Biochemist: The target is a thermonuclease family protein from Georhizobium profundi, possibly just one domain: MITMLMTLPDCTGPNRAERGLTCLVDGDTGWESGRNWRYEGIDAPEISRPECEREKVLGHMATDRLRELMAGGYEIEWLDRSGRYGRELATIRLADGRDAGEVLIADGLAQRWPNEGNIWCGR

The starting binder is a nanobody, numbered sequentially along its chain: QVQLVESGGGLVQAGGSLRLSCAASGFTLHGFTSHWYRQAPGKEREWVAAIAGSSSITHYADSVKGRFTISRDNAKNTVYLQMNSLKPEDTAVYYCNVLVGPSGTRLYDYWGQGTQVTVSS

This is the structural model for those sequences.
Amino acid sequence: MITMLMTLPDCTGPNRAERGLTCLVDGDTGWESGRNWRYEGIDAPEISRPECEREKVLGHMATDRLRELMAGGYEIEWLDRSGRYGRELATIRLADGRDAGEVLIADGLAQRWPNEGNIWCGR
Amino acid sequence: QVQLVESGGGLVQAGGSLRLSCAASGFTLHGFTSHWYRQAPGKEREWVAAIAGSSSITHYADSVKGRFTISRDNAKNTVYLQMNSLKPEDTAVYYCNVLVGPSGTRLYDYWGQGTQVTVSS
Repeated sequence: MITMLMTLPDCTGPNRAERGLTCLVDGDTGWESGRNWRYEGIDAPEISRPECEREKVLGHMATDRLRELMAGGYEIEWLDRSGRYGRELATIRLADGRDAGEVLIADGLAQRWPNEGNIWCGR
Repeated sequence: QVQLVESGGGLVQAGGSLRLSCAASGFTLHGFTSHWYRQAPGKEREWVAAIAGSSSITHYADSVKGRFTISRDNAKNTVYLQMNSLKPEDTAVYYCNVLVGPSGTRLYDYWGQGTQVTVSS
């Protein structure tokens, strides 16, 4: 039932598909055995191009929270379609049956997608 | 109505410690990310630390790592900032901040009034 018990690293370096990486990019994007997934139905705060400092902080926290959740065991539920930019759409089922994206939203670390834009900067 | 009230500030000598508190009312802190910010005279407000809403995930600004610890007591609906090894450059008004709102909807910024921390050399 538990798919993985180890903490996932941050993704580093190029050629991730060829390297077969399993790692996190941010709170809604990562790699699973060389497959690039994008979490269906949620938006996490941006780390690389944030609109404000708080968005960047929340983005790191969302990534760390997702890492913590996945360390307890998880399964990638592939939707068998690609989103924008060619990433595979997926959701993540936790060993206890919860949807990881719903946990992030409940923690204030993601918002539902589609949405009307950035909520992280208080404007 | 949502309210955040900071306390615990004061005057302390360099190397000393203080514990700040942020008591919340009108909502439950569990489920929302809490932050501490600070603003020194003539400077922009800067982020200090954050704790996630329903876990113990924390993040710290580089300038306070290893010296400050953020925590939450859900039973008291209160967020804390334990500040150790204080330096004169930590002198600032410290603010508590929470983003609050129904799940999946617009979140609203709430700030406390601030509490003054003064570290003498």

How does it sit?

Structural biologist: Mostly against a helical face. In CDR1, T33 packs on target L58 and M61 and hydrogen-bonds to the target's D107 backbone, while H35 meets target R54 and L58. Framework W47 covers target V57. CDR2 lies along the target's H60, M61, D64, R65 and E68, with binder S54 hydrogen-bonding to target D107. In CDR3, N97, L99 and D109 gather around target R54, D109 forming a salt bridge, and L107 reaches target I119. All structures here are computer models, and the binding effects are predictions from them, not measurements.

Biochemist: Taking the best design so far as the parent each time, what does T33Y+S54H+S103L do?

Structural biologist: It ranks far lower, with no reliable placement on the target. In the parent, T33 lies against target L58 and M61, S54 bonds to target D107, and CDR3's S103 grazes target I105. All three side chains grow, so crowding is plausible, but no single substitution can be blamed.

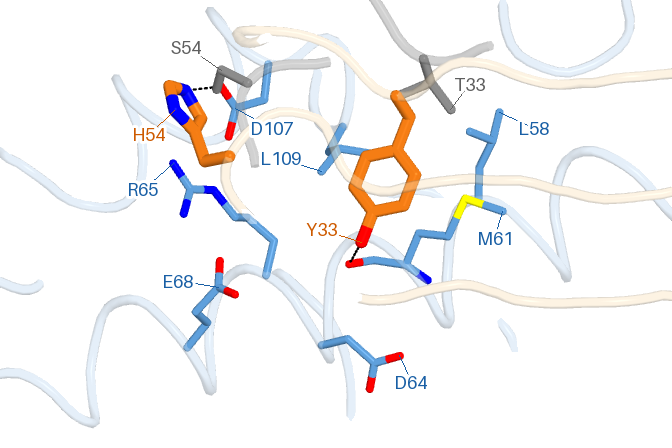
T33Y and S54H near target L58, M61, R65 and D107, with old side chains gray, new ones orange and target residues blue. Here and below, any dashes link polar atoms that lie close in one sampled model; only those that persist from model to model count as bonds in the text.

Biochemist: And G31R+A52M+L107R?

Structural biologist: The ranking is essentially unchanged, so the parent stays. In CDR2, methionine packs on target M61, R65 and L109, where A52 made only glancing contact. But binder 107 loses its packing on target I119, and R31 in CDR1 finds no steady partner. A gain and a loss may cancel.

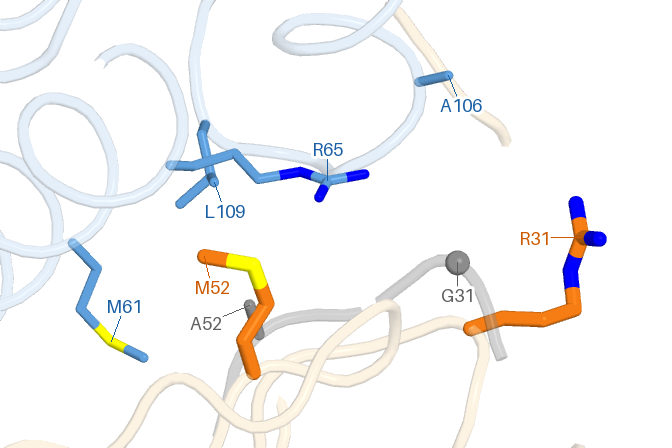
A52M and G31R with target M61, R65, A106 and L109.

Biochemist: What about A52L alone?

Structural biologist: That is predicted to stabilize the complex, and it becomes the parent. Leucine packs on target R65 and L109, although binder H35 stops packing on target R54. Alanine apparently left room that a larger hydrophobic group can fill, between a leucine and an arginine whose long carbon stem also offers a packing surface.

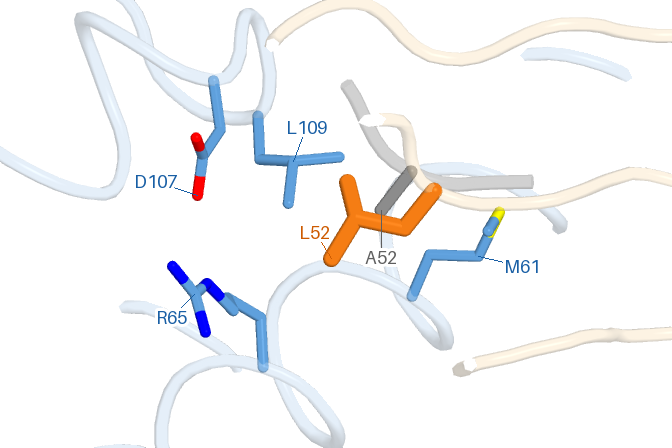
A52L among target M61, R65, D107 and L109.

Biochemist: How does L99I+D109S fare in CDR3?

Structural biologist: It ranks lower. Isoleucine keeps the packing on target R54 and adds target L58, but serine offers R54 only a hydrogen bond where aspartate made a salt bridge. Losing the charge pairing is a likely cost, though the substitutions aren't separated.

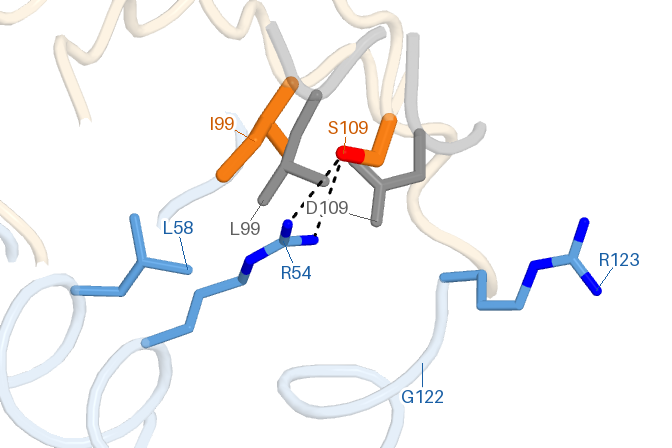
D109S and L99I with target R54, L58, G122 and R123.

Biochemist: Suppose we take I57V+T105I.

Structural biologist: A large destabilization of the complex is predicted. CDR2's I57 packs on target D64, R65 and E68, which valine, one carbon smaller, only skims. Binder 105 in CDR3 just brushes target I119 either way, and L52 gains packing on target M61. The contacts suggest that position 57 needs its reach.

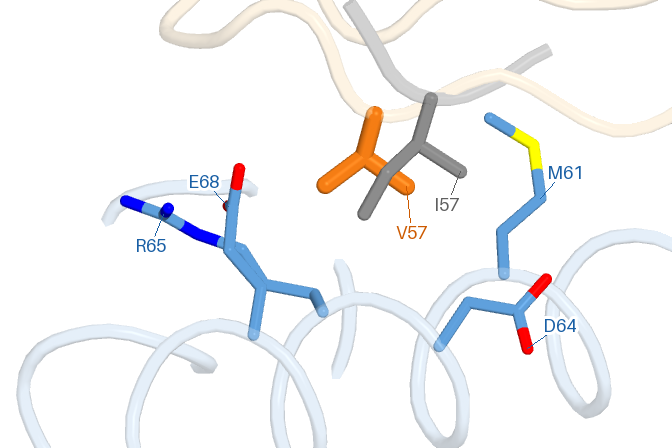
I57V against target M61, D64, R65 and E68.

Biochemist: What happens with S55K+R106M?

Structural biologist: This mutant falls far below the parent in rank and has no dependable pose. In this parent, CDR2's S55 hydrogen-bonds to target E68, while CDR3's R106 has no consistent contact. Lysine could in principle pair with E68, but it is long and would bring positive charge near target R65. That is conjecture, and R106M may contribute.

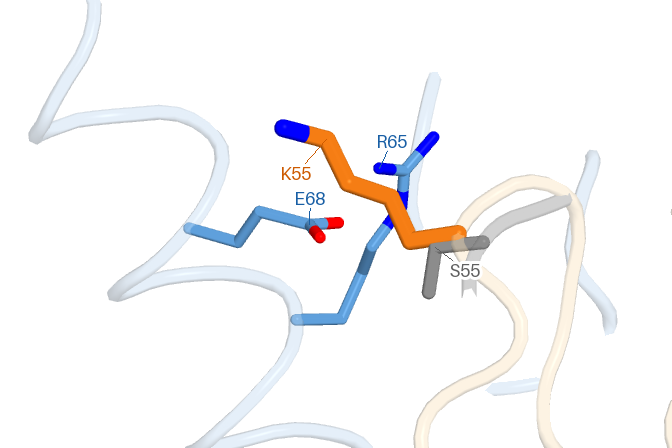
S55K near target R65 and E68, with the mutant laid onto the parent's pose.

Biochemist: And T33V+S34G+S103G?

Structural biologist: It ranks higher, and all three are carried forward. Valine keeps threonine's packing on target L58 and M61, with a methyl replacing the hydroxyl, which should suit those nonpolar neighbours. Position 34 in CDR1 has no steady contact before or after. S103 only grazed target I105 and A106, whereas G103 makes a backbone hydrogen bond to target R112, perhaps because glycine lets the loop bend differently. The credit belongs to the set.

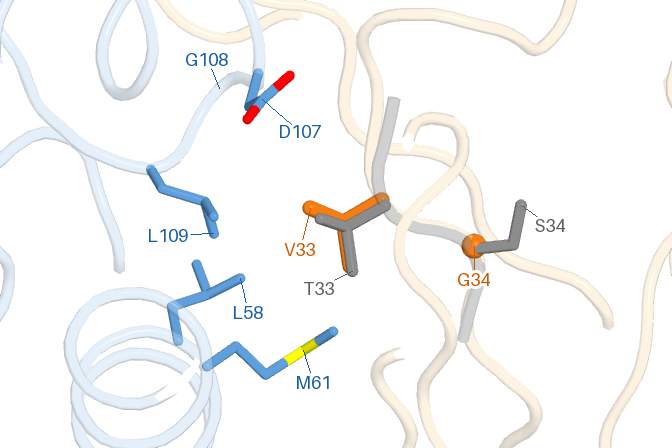
T33V and S34G with target L58, M61, D107, G108 and L109.

Biochemist: What does N97Y do at the base of CDR3?

Structural biologist: It is predicted to destabilize the complex. Asparagine by now only brushes target R54, while tyrosine both packs on it and hydrogen-bonds to it. The contacts don't explain the loss, a reminder that added contact needn't mean a better design.

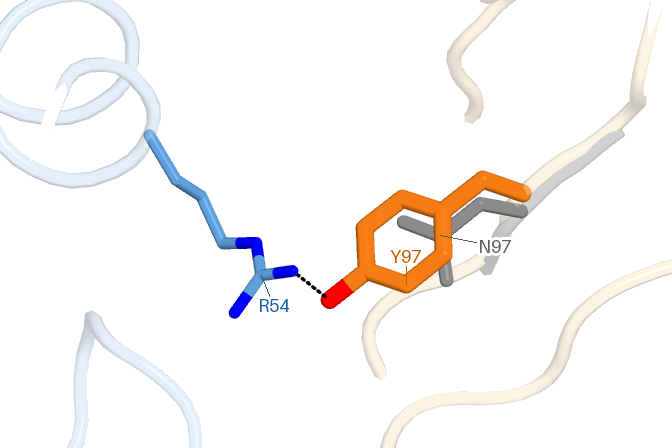
N97Y beside target R54.

Biochemist: How about H35P+S54T?

Structural biologist: The pair ranks below the parent. Threonine keeps the hydrogen bond to target D107 and adds packing, while proline loses histidine's light contact with target V57 and L58. Elsewhere, binder W47 and N97 gain hydrogen bonds to target E53 and R54 respectively, and L99 shifts from target L58 to W120. Proline lacks a backbone NH and may disturb the strand supporting CDR1, but that is an inference.

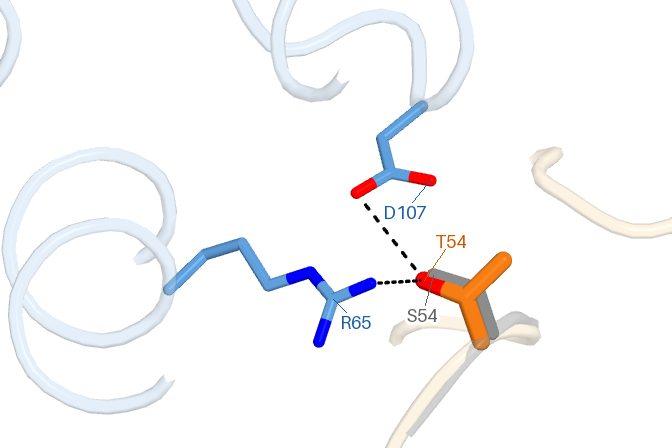
S54T with target R65 and D107.

Biochemist: And S55Y by itself?

Structural biologist: It is predicted to destabilize the complex severely. Serine now sits lightly against target R65 and E68. Tyrosine hydrogen-bonds to R65 and packs on it and on target D107, but binder S54 loses its bond to D107, and binder G104 its backbone bond to target R112. The ring seems to displace the binder. Together with the lysine mutant, this suggests position 55 should stay small.

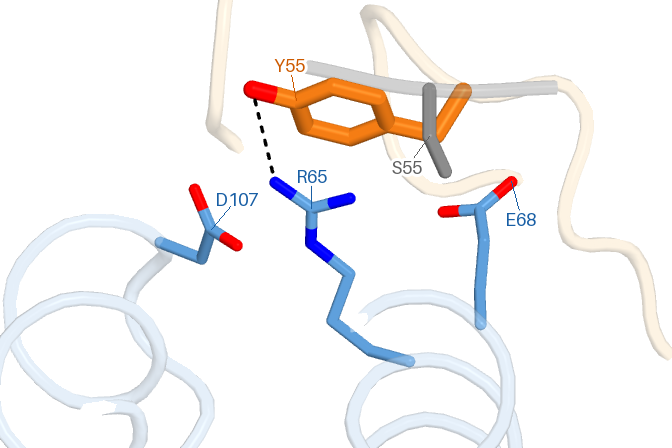
S55Y among target R65, E68 and D107.

Biochemist: Where does G31S+S54K+H59W land?

Structural biologist: About level with the parent, which is retained. Tryptophan in CDR2 does what H59 did, packing on target H60 and M61 and hydrogen-bonding to D64. Position 31 stays marginal, near target A106 and D107. Lysine gives up the S54 bond to target D107, so that bond looks dispensable, at least in this combination.

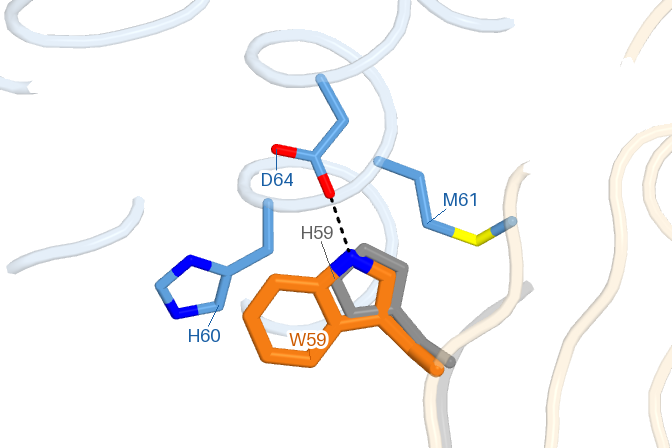
H59W with target H60, M61 and D64.

Biochemist: What about G31S+G101I?

Structural biologist: The prediction is a more stable complex, and this mutant takes over as parent. In CDR3, G101 hardly reached target I105, but isoleucine packs on the target's loop residues G108, I119 and W120. S31 still only grazes target A106 and D107. Covering that hydrophobic patch is the likelier source of the gain, although G101I never appears alone.

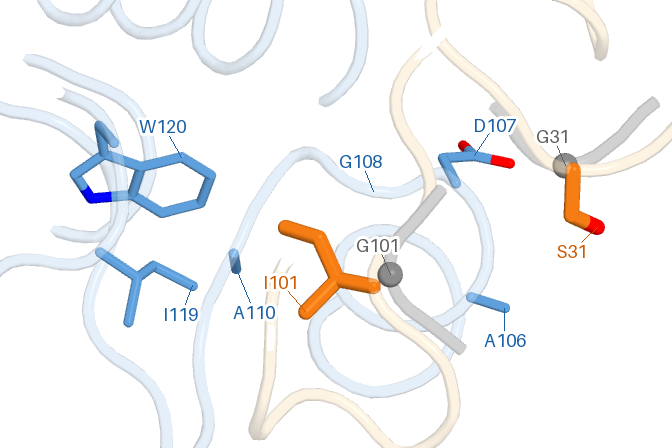
G101I and G31S with target A106, D107, G108, I119 and W120.

Biochemist: How does I57L+I101F compare?

Structural biologist: It ranks lower. Leucine keeps target D64 and R65 but loses M61, which I57 packs on in this parent. Phenylalanine keeps target G108 and W120 but loses I119. Binder H59 also loses its bond to target D64. Both replacements are hydrophobic, so shape seems to matter at one or both sites.

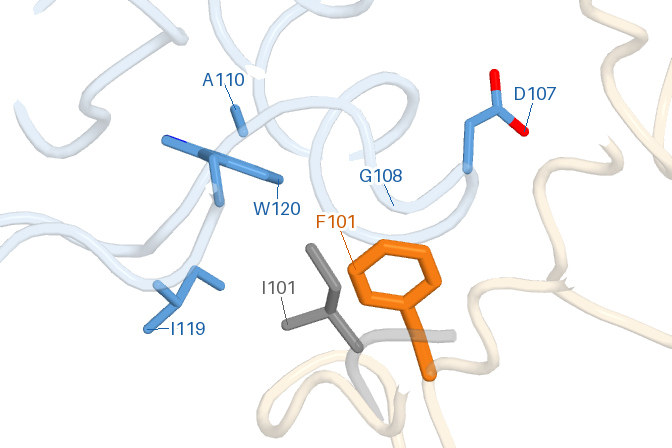
I101F with target G108, I119 and W120.

Biochemist: And S31T+D109F?

Structural biologist: A less stable complex is predicted. Threonine remains peripheral, just touching target A106. Phenylalanine packs on target R54, G122 and R123, but gives up the salt bridge to R54. Between two arginines, a ring is probably a poor exchange for a negative charge.

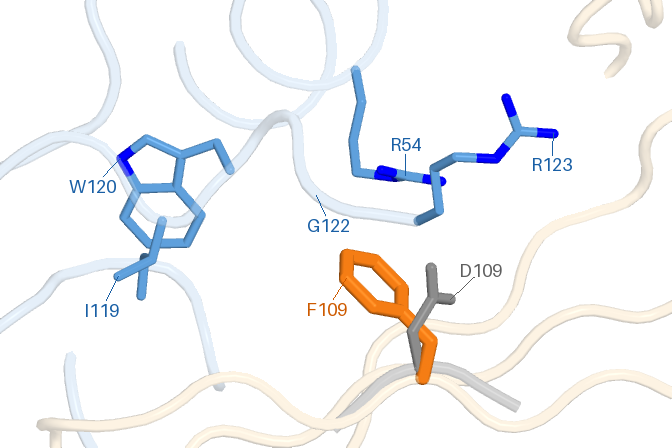
D109F with target R54, I119, W120, G122 and R123.

Biochemist: What comes of L99R+D109G?

Structural biologist: Its rank drops sharply, and the model cannot place it with confidence. The parent's L99 lightly contacts target L58, and its D109 pairs with target R54. Removing the acid while adding an arginine nearby could turn attraction into repulsion, though without a pose that remains a guess.

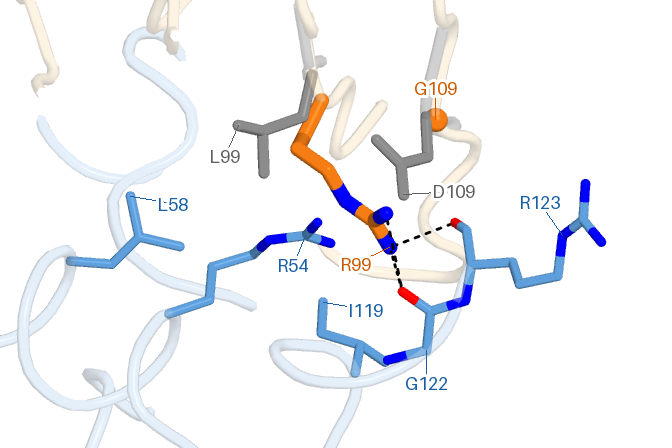
L99R and D109G near target R54, L58 and R123.

Biochemist: Does F32Y in CDR1 change anything?

Structural biologist: It ranks much the same and isn't adopted. Either ring only grazes target D107, and the added hydroxyl makes no new bond to the target.

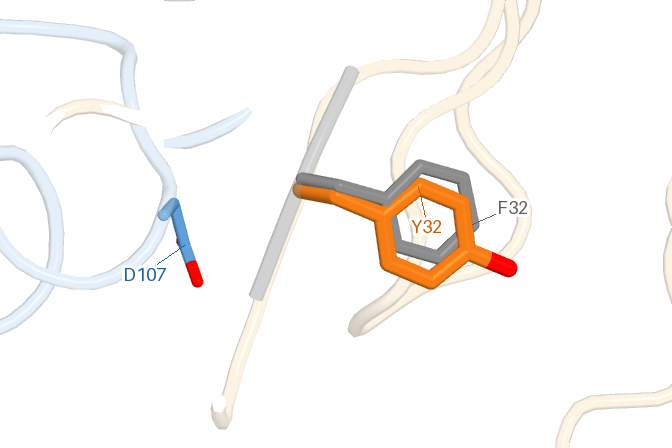
F32Y near target D107.

Biochemist: And A50I in CDR2?

Structural biologist: It ranks lower. Isoleucine adds target V57 to alanine's packing on M61, but binder V33 leaves target L58 and M61 for G108, and binder H59 stops packing on target H60. Extra bulk here seems to push its neighbours off the helix.

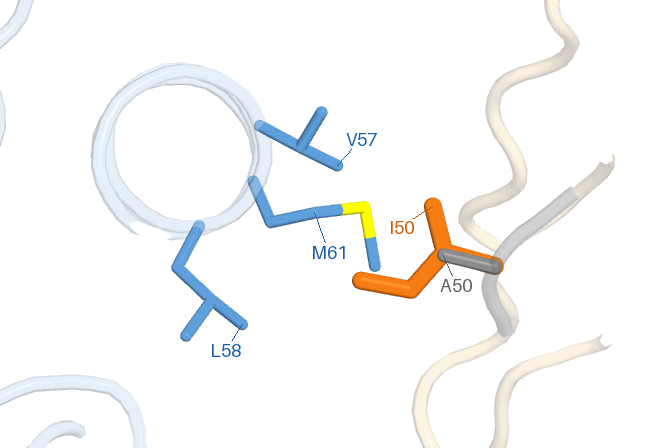
A50I against target V57, L58 and M61.

Biochemist: What about L52A+I57L?

Structural biologist: That is predicted to destabilize the complex greatly. L52 packs on target R65, D107 and L109, whereas alanine merely brushes target M61. Leucine at 57 again loses M61. Both thin out CDR2's packing, and the result agrees with the earlier gain from A52L alone.

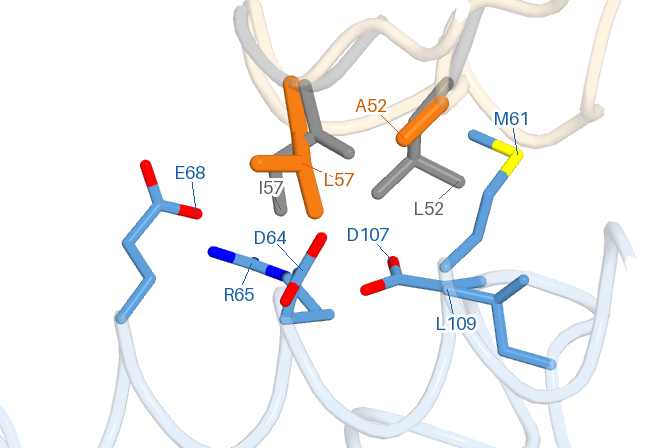
I57L and L52A with target M61, D64, R65, E68, D107 and L109.

Biochemist: Which design is best overall?

Structural biologist: The one carrying G31S+T33V+S34G+A52L+G101I+S103G. It ranks far higher than the start, with a confidently predicted interface: QVQLVESGGGLVQAGGSLRLSCAASGFTLHSFVGHWYRQAPGKEREWVAAILGSSSITHYADSVKGRFTISRDNAKNTVYLQMNSLKPEDTAVYYCNVLVIPGGTRLYDYWGQGTQVTVSS

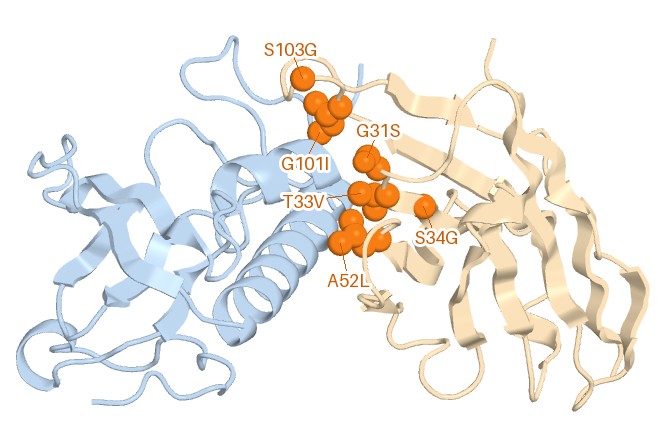
The final complex, with the target pale blue, the binder pale orange and side chains that differ from the start as orange spheres.

Biochemist: So what does this target want from a binder?

Structural biologist: The predictions favor well-fitted hydrophobic side chains in two regions. Along the helical face, binder V33 covers target L58 and M61, W47 covers E53 and V57, and a small A50 rests on M61. Binder L52 fills the space by target R65, D107 and L109, and I57 spans M61, D64 and R65. On the target's loops, binder I101 and L107 cover I119 and W120.

Around that packing, they favor an acid at binder 109 facing target R54, since every mutant lacking it ranks lower, although each has a second substitution. Binder G103 and G104 offer backbone hydrogen bonds to target R112. Histidine at 59 bonds to target D64, and tryptophan appears able to stand in. Positions 31 and 32 look comparatively tolerant.

They disfavor bulk at binder 50 and 55, tyrosine at 97 and shrinking L52. Less certainly, they disfavor reshaping I57 or I101, proline at 35 and positive charge near target R54. Above all, they favor filling empty space without dislodging the contacts already there.